User: A tryptophan in a loop, next to helices rich in leucine and proline, marks this site on an HTH hxlR-type domain-containing protein. The binder is a 94-residue minibinder.

Target: MRDLPKRPPLDPCPIEEVIAVVGGKWKARILLFLAAGPVALAGLRAHLPRAAKPVLLKQLAALEADGLVESMAIARGQAQVREYRLSADGKALVEHLALLLPWALPRLRARGEDWTAPDVPGQTTGLLIPA

Starting binder: SEQEREERRNFASSLRRTTRAFREVAAEPDPRRRAEMREALVWALKVVLAMYSPRFQIDLLGRLAERMRREGDEDSARALSELRARVIEEEAAQ

Structure prediction before any mutation:
Amino acid sequence: MRDLPKRPPLDPCPIEEVIAVVGGKWKARILLFLAAGPVALAGLRAHLPRAAKPVLLKQLAALEADGLVESMAIARGQAQVREYRLSADGKALVEHLALLLPWALPRLRARGEDWTAPDVPGQTTGLLIPA
Amino acid sequence: SEQEREERRNFASSLRRTTRAFREVAAEPDPRRRAEMREALVWALKVVLAMYSPRFQIDLLGRLAERMRREGDEDSARALSELRARVIEEEAAQ
């Protein structure tokens, strides 16, 4: 007698999709960091040192399942390293998220919180360094 | 390349979106809030432009800076020109 009728789900709302894919402490931070190009887990850990490794891996898996991040194993010396990058959808989302920051920063500072802009690596993407 | 073709298709809309964003910052009447909004927008633009080629970055920043200067938003124009100069400097160091 546990076969109770299910309530109909709420009608879907596109804003709930945005919240679902970027919600929490880490996903949006990961997405913004990946704008500068692919990184290995070590780079993400260096950028987000307060996130434990299992937490970052769980967030990355969720971002991959949502189609916003992709990963690939790359040869690095005699080892393989997994690199993460934005998908095309992830890049589009980052462009939209970035436009929220002028609205958000004054609100953050009005609450007494401070924020220092992190460095953005790889400003000149695609430059080749001669060997 | 495919990236160059995509960038050519997207340049005008990117310029329109970013121009609108800087105009909205300039419309903020409180100078402290306006400066904070500009700070955030300049950083956001650095993040987004990292996804684009150096040629795209130089061209977009140049047109944005010129538009902001023409409209009397010297603070934004200066920030954009400084960013553009850094991209040019990094490109030349190849």
């Amino acid at each position: 007698m546990r076969d109770l009728p299910k309530r109909p789900p709420l009608d879907p709302c596109p804003i709930e999709e945005v919240i679902a894919v970027v919600g929490g402490k880490w996903k949006a931070r990961i997405l913004l960091f990946l704008a500068a190009g692919p990184v290995a887990l070590a780079g993400l850990r260096a950028h987000l040192p307060r996130a434990a490794k299992p937490v970052l891996l769980k967030q990355l898996a969720a971002l991959e399942a949502d189609g916003l991040v992709e990963s690939m194993a790359i040869a690095r010396g005699q080892a393989q390293v997994r690199e993460y990058r934005l998908s095309a959808d992830g890049k589009a989302l980052v462009e939209h998220l970035a436009l929220l920051l002028p609205w958000a920063l004054p609100r953050l500072r009005a609450r007494g919180e401070d924020w220092t802009a992190p460095d953005v690596p790889g400003q000149t993407t695609g430059l080749l360094i001669p060997a | 390349s495919e990236q160059e073709r995509e960038e050519r298709r997207n340049f005008a809309s990117s310029l329109r979106r970013t121009t609108r964003a800087f105009r909205e910052v300039a419309a903020e009447p409180d100078p402290r809030r306006r400066a904070e909004m500009r700070e955030a927008l300049v950083w956001a633009l650095k993040v987004v432009l990292a996804m684009y080629s150096p040629r795209f970055q130089i061209d977009l920043l140049g047109r944005l800076a010129e538009r902001m200067r023409r409209e009397g938003d010297e603070d934004s124009a200066r920030a954009l020109s400084e960013l553009r100069a850094r991209v040019i400097e990094e490109e030349a160091a190849q």

How do they meet?

Advisor: Every structure and binding outcome here is computed rather than measured. The binder's second helix lies along target Ala98, Leu101, Pro102, Leu105 and Pro106, and its Trp43 reaches that loop tryptophan, Trp115. Binder Arg17 and Glu39 form salt bridges with target Glu95 and Arg109, respectively.

User: Binder Val48 rests against target Glu95. How would you describe the impact of V48K?

Advisor: Strongly negative, the predictions suggest. No reliable bound arrangement emerges. Although the target's glutamate offers an opposite charge, lysine may be too long or too costly to bury here. The starting design stays.

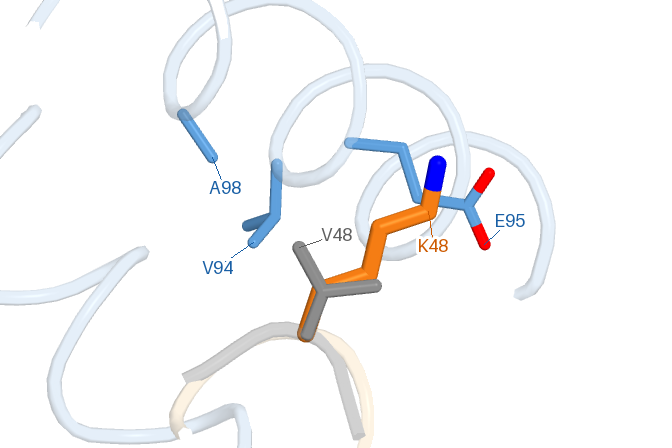
V48K laid onto the earlier pose near target Val94, Glu95 and Ala98, with the old side chain gray, the new one orange and target residues blue. Each close-up shows one of several predicted models, with close polar atoms joined by dashes; the discussion ignores those that don't recur across predictions.

User: Binder Glu90 grazes target Gln123, while binder Glu91 has no stable partner. Would one anticipate weaker binding from E90G with E91Q?

Advisor: No, comparable binding is predicted, and neither is kept. The pose shifts, Gly90 makes no lasting contact, and Gln91 brushes target Ile129. These positions seem peripheral.

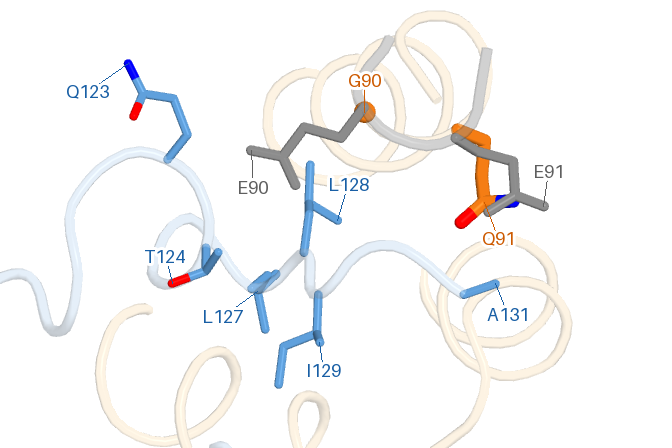
E90G and E91Q, with target Gln123, Leu127 and Ile129.

User: Binder Ala40 sits against target Leu101 and Leu105, and binder Gln57 makes no regular contact. Does A40Q with Q57R loosen the binder's hold?

Advisor: Yes, the predicted hold is reduced, so this candidate is dropped. The binder takes a different pose, with Gln40 skimming target Leu127 and Leu128 and Arg57 unengaged. A larger, polar side chain probably suits alanine's hydrophobic niche poorly, though the mutations are not separated.

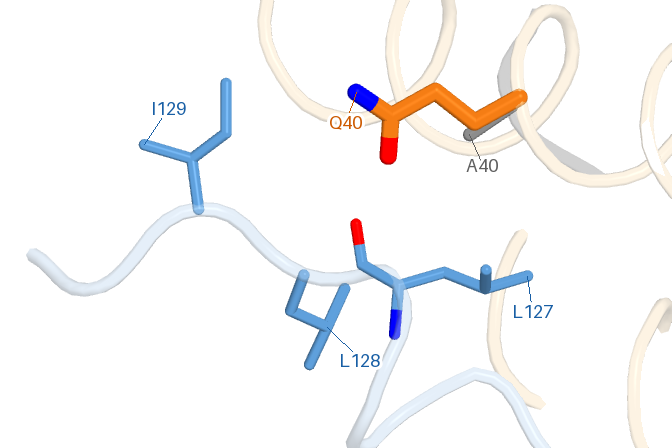
A40Q with the old binder laid onto the new pose, near target Leu127, Leu128 and Ile129.

User: Binder Ala44 lies against target Ala98. Explain what A44G does together with Q57R, at that unengaged glutamine.

Advisor: The pair enhances predicted binding and gives the best design so far. Gly44 lightly touches target Ala98 and Leu101, Arg57 grazes target Gln123, and binder Glu90 now settles against Gln123. Removing a methyl group may let the helix sit closer, but neither mutation can be credited alone.

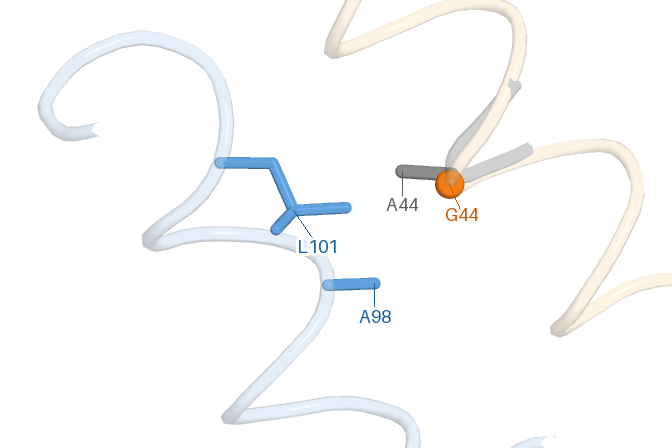
A44G, with target Ala98 and Leu101.

User: Binder Glu36 contacts target Pro106 and Arg109, and binder Tyr52 hydrogen-bonds to target Glu95. Gain, loss or no change from E36Y with Y52H?

Advisor: A predicted loss, so both are discarded. Tyr36 keeps the same partners, while His52 hardly reaches Glu95. The missing hydrogen bond could be responsible, as could the bulky new ring at position 36.

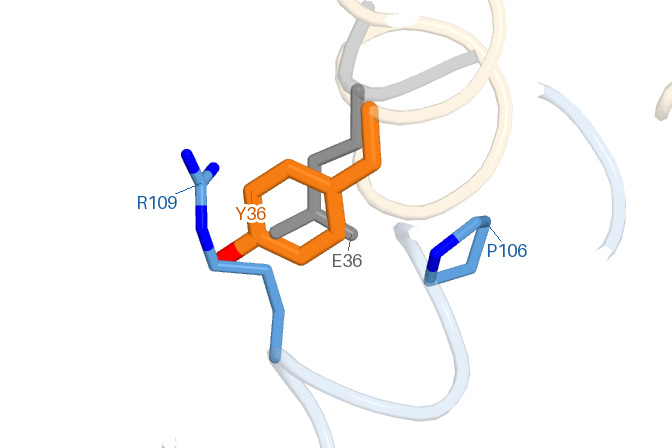
E36Y, with target Pro106 and Arg109.

User: Binder Arg17 pairs with target Glu95 and leans on Leu99, while binder Arg33 meets target Pro106. Should R17F with R33Y be avoided?

Advisor: Yes, predicted binding drops sharply. Phe17 retains Leu99 but cannot form the salt bridge, Tyr33 only brushes Pro106, and binder Met51 loses target Val94. Leaving Glu95 without its positive partner plausibly accounts for part of the drop.

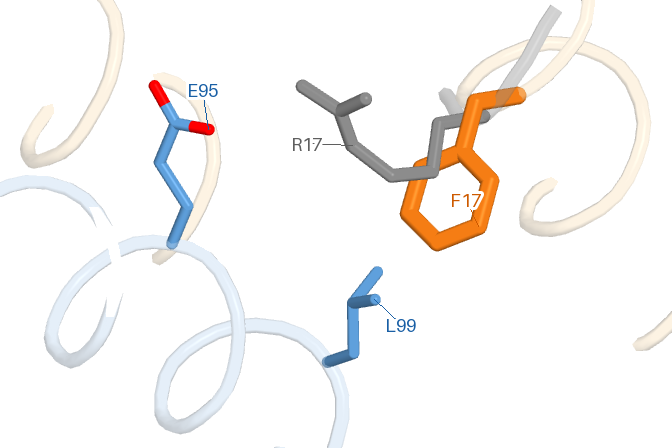
R17F, with target Glu95 and Leu99.

User: Binder Trp43 nestles among target Leu32, Leu101, Trp115, Ala117, Pro118 and Val120, and hydrogen-bonds to the Pro118 backbone. How would you describe the impact of W43Y?

Advisor: Negligible, as modelled, so tryptophan stays. Tyrosine gives up Leu32 and the hydrogen bond but keeps the other partners. A smaller aromatic ring apparently covers this hydrophobic patch well enough.

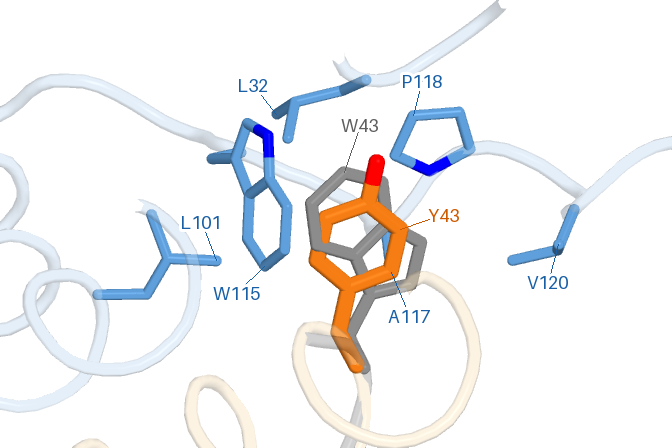
W43Y, with target Leu32, Leu101, Trp115 and Pro118.

User: Binder Glu39 touches target Leu105 and pairs with Arg109, and binder Gly44 skims target Ala98 and Leu101. Would one anticipate weaker binding from E39D with G44E?

Advisor: Yes, far weaker binding is predicted, and the candidate is set aside. There is no dependable pose to inspect. Glutamate at 44 probably forces bulk and charge against a nonpolar surface, and the shorter aspartate may struggle to reach Arg109.

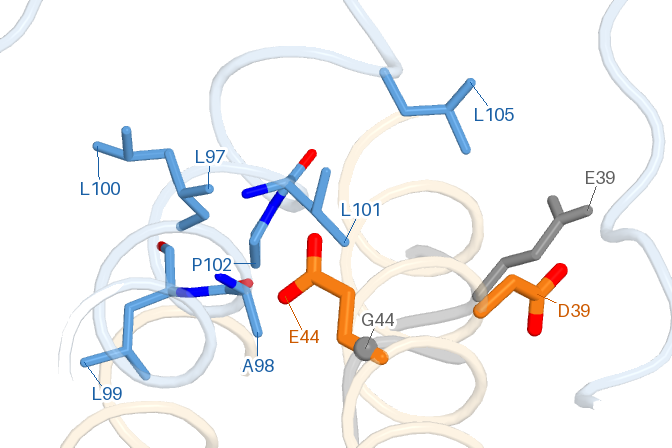
G44E and E39D laid onto the earlier pose, near target Ala98, Leu101, Pro102 and Leu105.

User: Binder Glu36 still contacts target Pro106 and Arg109, and binder Trp43 the patch around target Trp115. Does E36V with W43Y reduce the hold?

Advisor: No, the computed hold becomes firmer, making this the best design so far. Val36 fits against target Leu105 and Pro106, and Tyr43 makes the same contacts as when tried alone. Since W43Y was neutral then, E36V likely supplies the gain, its compact hydrophobic side chain suiting leucine and proline.

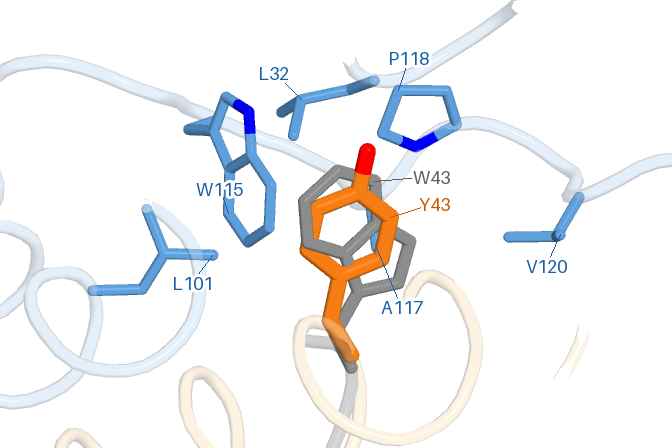
W43Y, with target Leu101, Trp115, Ala117, Pro118 and Val120.

User: Binder Lys46 just reaches target Val120, and binder Met51 lies among target Ala35, Lys91, Val94 and Glu95. Explain what K46R with M51L does.

Advisor: It greatly impairs predicted binding, and neither is kept. Arg46 contacts Val120 more fully and binder Ala50 gains target Ala35, but Leu51 loses Val94. Branched leucine may not reach where flexible methionine does, though the arginine could also contribute.

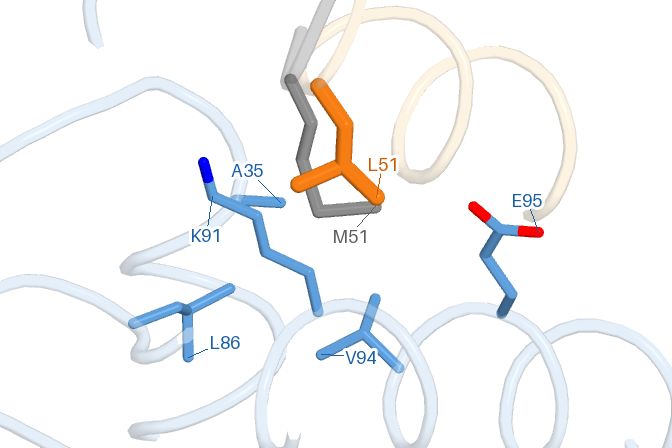
M51L, with target Ala35, Leu86, Lys91, Val94 and Glu95.

User: Binder Leu41 rests on target Pro102. Gain, loss or no change from L41F?

Advisor: A loss is predicted, so leucine stays. Phenylalanine also meets Pro102, and the contacts alone do not explain the result. The ring may be too bulky here.

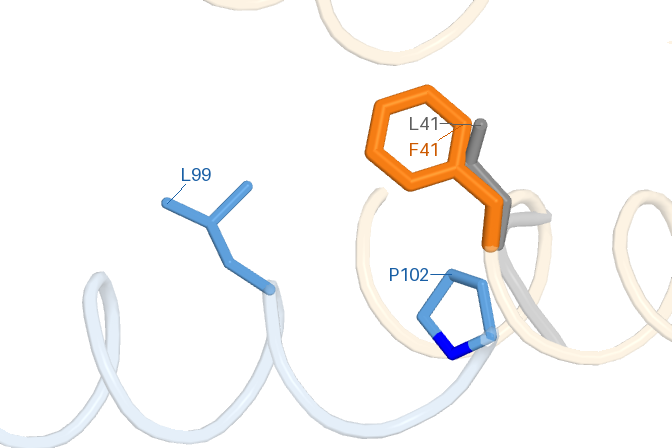
L41F, with target Leu99 and Pro102.

User: Binder Val42 has no consistent contact with the target. Should V42Y be avoided?

Advisor: No, it boosts predicted binding and joins the best design so far. Tyr42 reaches target Ile129. Elsewhere, binder Glu6 gains a salt bridge to target Lys91, binder Ser14 a hydrogen bond to target Glu95, and binder Arg17 a contact with target His96. Binder Val47 loses target Leu32, and binder Tyr52 its bond to Glu95. The gain may reflect both the ring's longer reach and closer engagement of the binder's first helix.

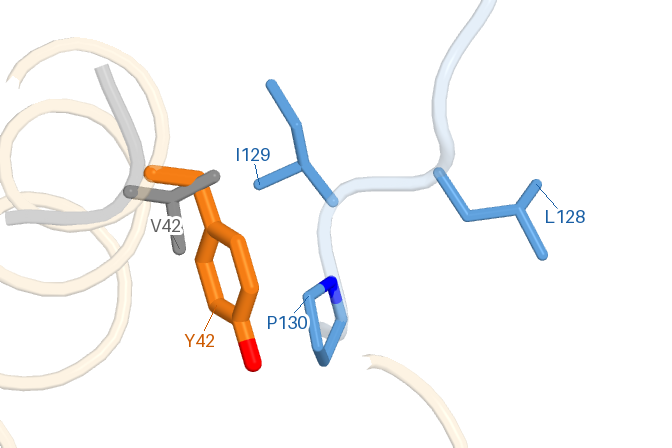
V42Y, with target Leu128, Ile129 and Pro130.

User: Binder Ala40 now tucks against target Leu101, Pro102 and Leu105. How would you describe the impact of A40R?

Advisor: Severely negative, by prediction, so alanine remains. No convincing pose is found. Together with the A40Q candidate, this suggests a tight hydrophobic spot that rejects long polar side chains.

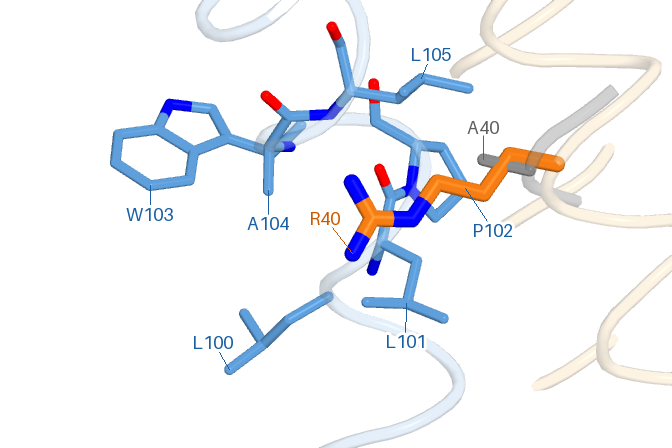
A40R laid onto the earlier pose, near target Leu101, Pro102 and Leu105.

User: Binder Ala79, in the fourth helix, lacks a steady target partner. Would one anticipate weaker binding from A79V?

Advisor: No, similar binding is expected, and it is not adopted. Val79 meets target Leu127 and Pro130, binder Ala50 gains target Gln123, and binder Tyr52 regains its bond to target Glu95. Binder Glu6 loses its bridge to target Lys91, perhaps offsetting those additions.

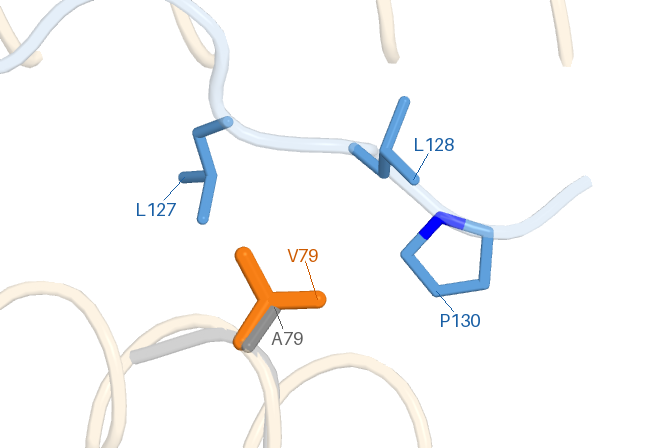
A79V, with target Leu127, Leu128 and Pro130.

User: Binder Ser13 grazes target Glu95. Does S13D, combined with A79L at that same free alanine, reduce the hold?

Advisor: Yes, the modelled hold weakens, and both are dropped. Asp13 has no stable contact, while Leu79 meets target Leu127. Again the binder recovers the Tyr52 hydrogen bond and loses the Glu6 salt bridge. Repulsion between aspartate and Glu95 is plausible, but its effect is not isolated.

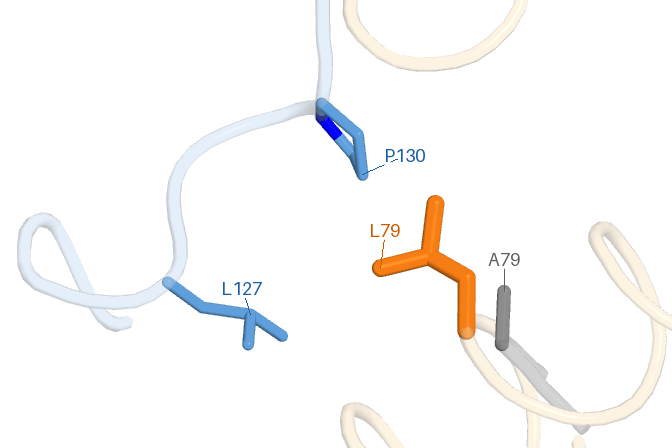
A79L, with target Leu127 and Pro130.

User: Binder Ala50 sits against target Ala35 and Ala36. Explain what A50E does.

Advisor: It impairs predicted binding and is not kept. Glu50 trades those alanines for target Val120 and Gln123, and binder Tyr52 bonds to target Glu95 again. A long, charged side chain probably fits the small nonpolar patch poorly.

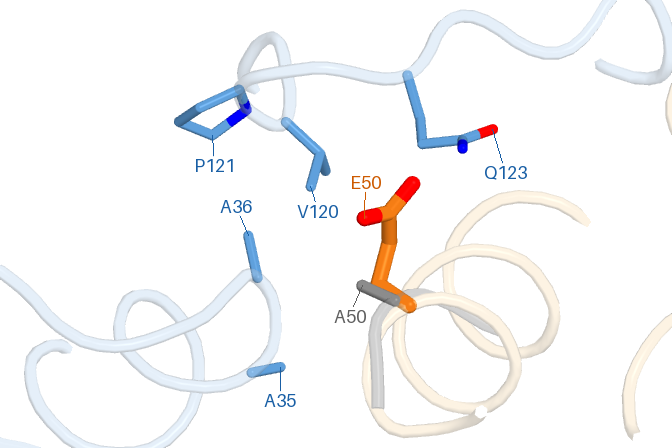
A50E, with target Ala35, Ala36, Val120 and Gln123.

User: Which design comes out best overall?

Advisor: The one carrying E36V, V42Y, W43Y, A44G and Q57R. It is predicted to bind far better than the start, with a confidently modelled interface.

Final binder: SEQEREERRNFASSLRRTTRAFREVAAEPDPRRRAVMREALYYGLKVVLAMYSPRFRIDLLGRLAERMRREGDEDSARALSELRARVIEEEAAQ

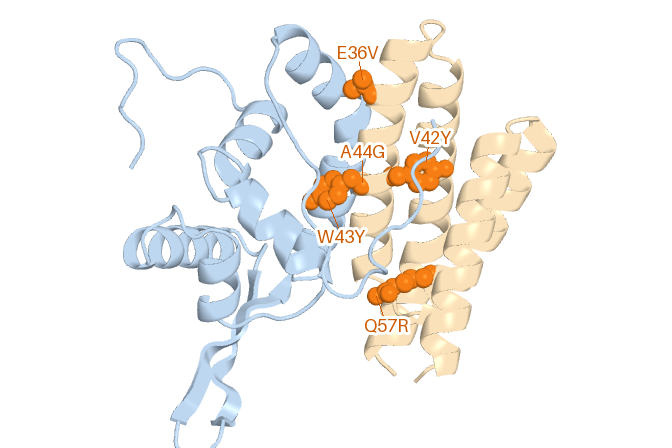
The final complex, with the target pale blue, the binder pale orange and side chains that differ from the start as orange spheres.

User: What does this target want from a binder?

Advisor: The predictions favor a helix fitted closely to the target's hydrophobic stretch from Ala98 to Pro106. On the binder, that means small residues at 40 and 44, compact nonpolar ones at 36 and 48, and leucine over phenylalanine at 41. Aromatic rings meet the target's loops: tyrosine at 42 reaches Ile129, and either tyrosine or tryptophan at 43 covers the Trp115 patch. Binder Ala50 and Met51 extend the interface to target Ala35 and Val94.

Around this core, the favored design pairs binder Arg17 and Ser14 with target Glu95, binder Glu39 with target Arg109, and binder Glu6 with target Lys91. The predictions argue against long, charged side chains at binder positions 40, 48 and 50, and probably 44. Replacing binder Arg17 or Met51 also looks risky, though that evidence comes from paired mutations, and extra contacts from position 79 bring no predicted gain.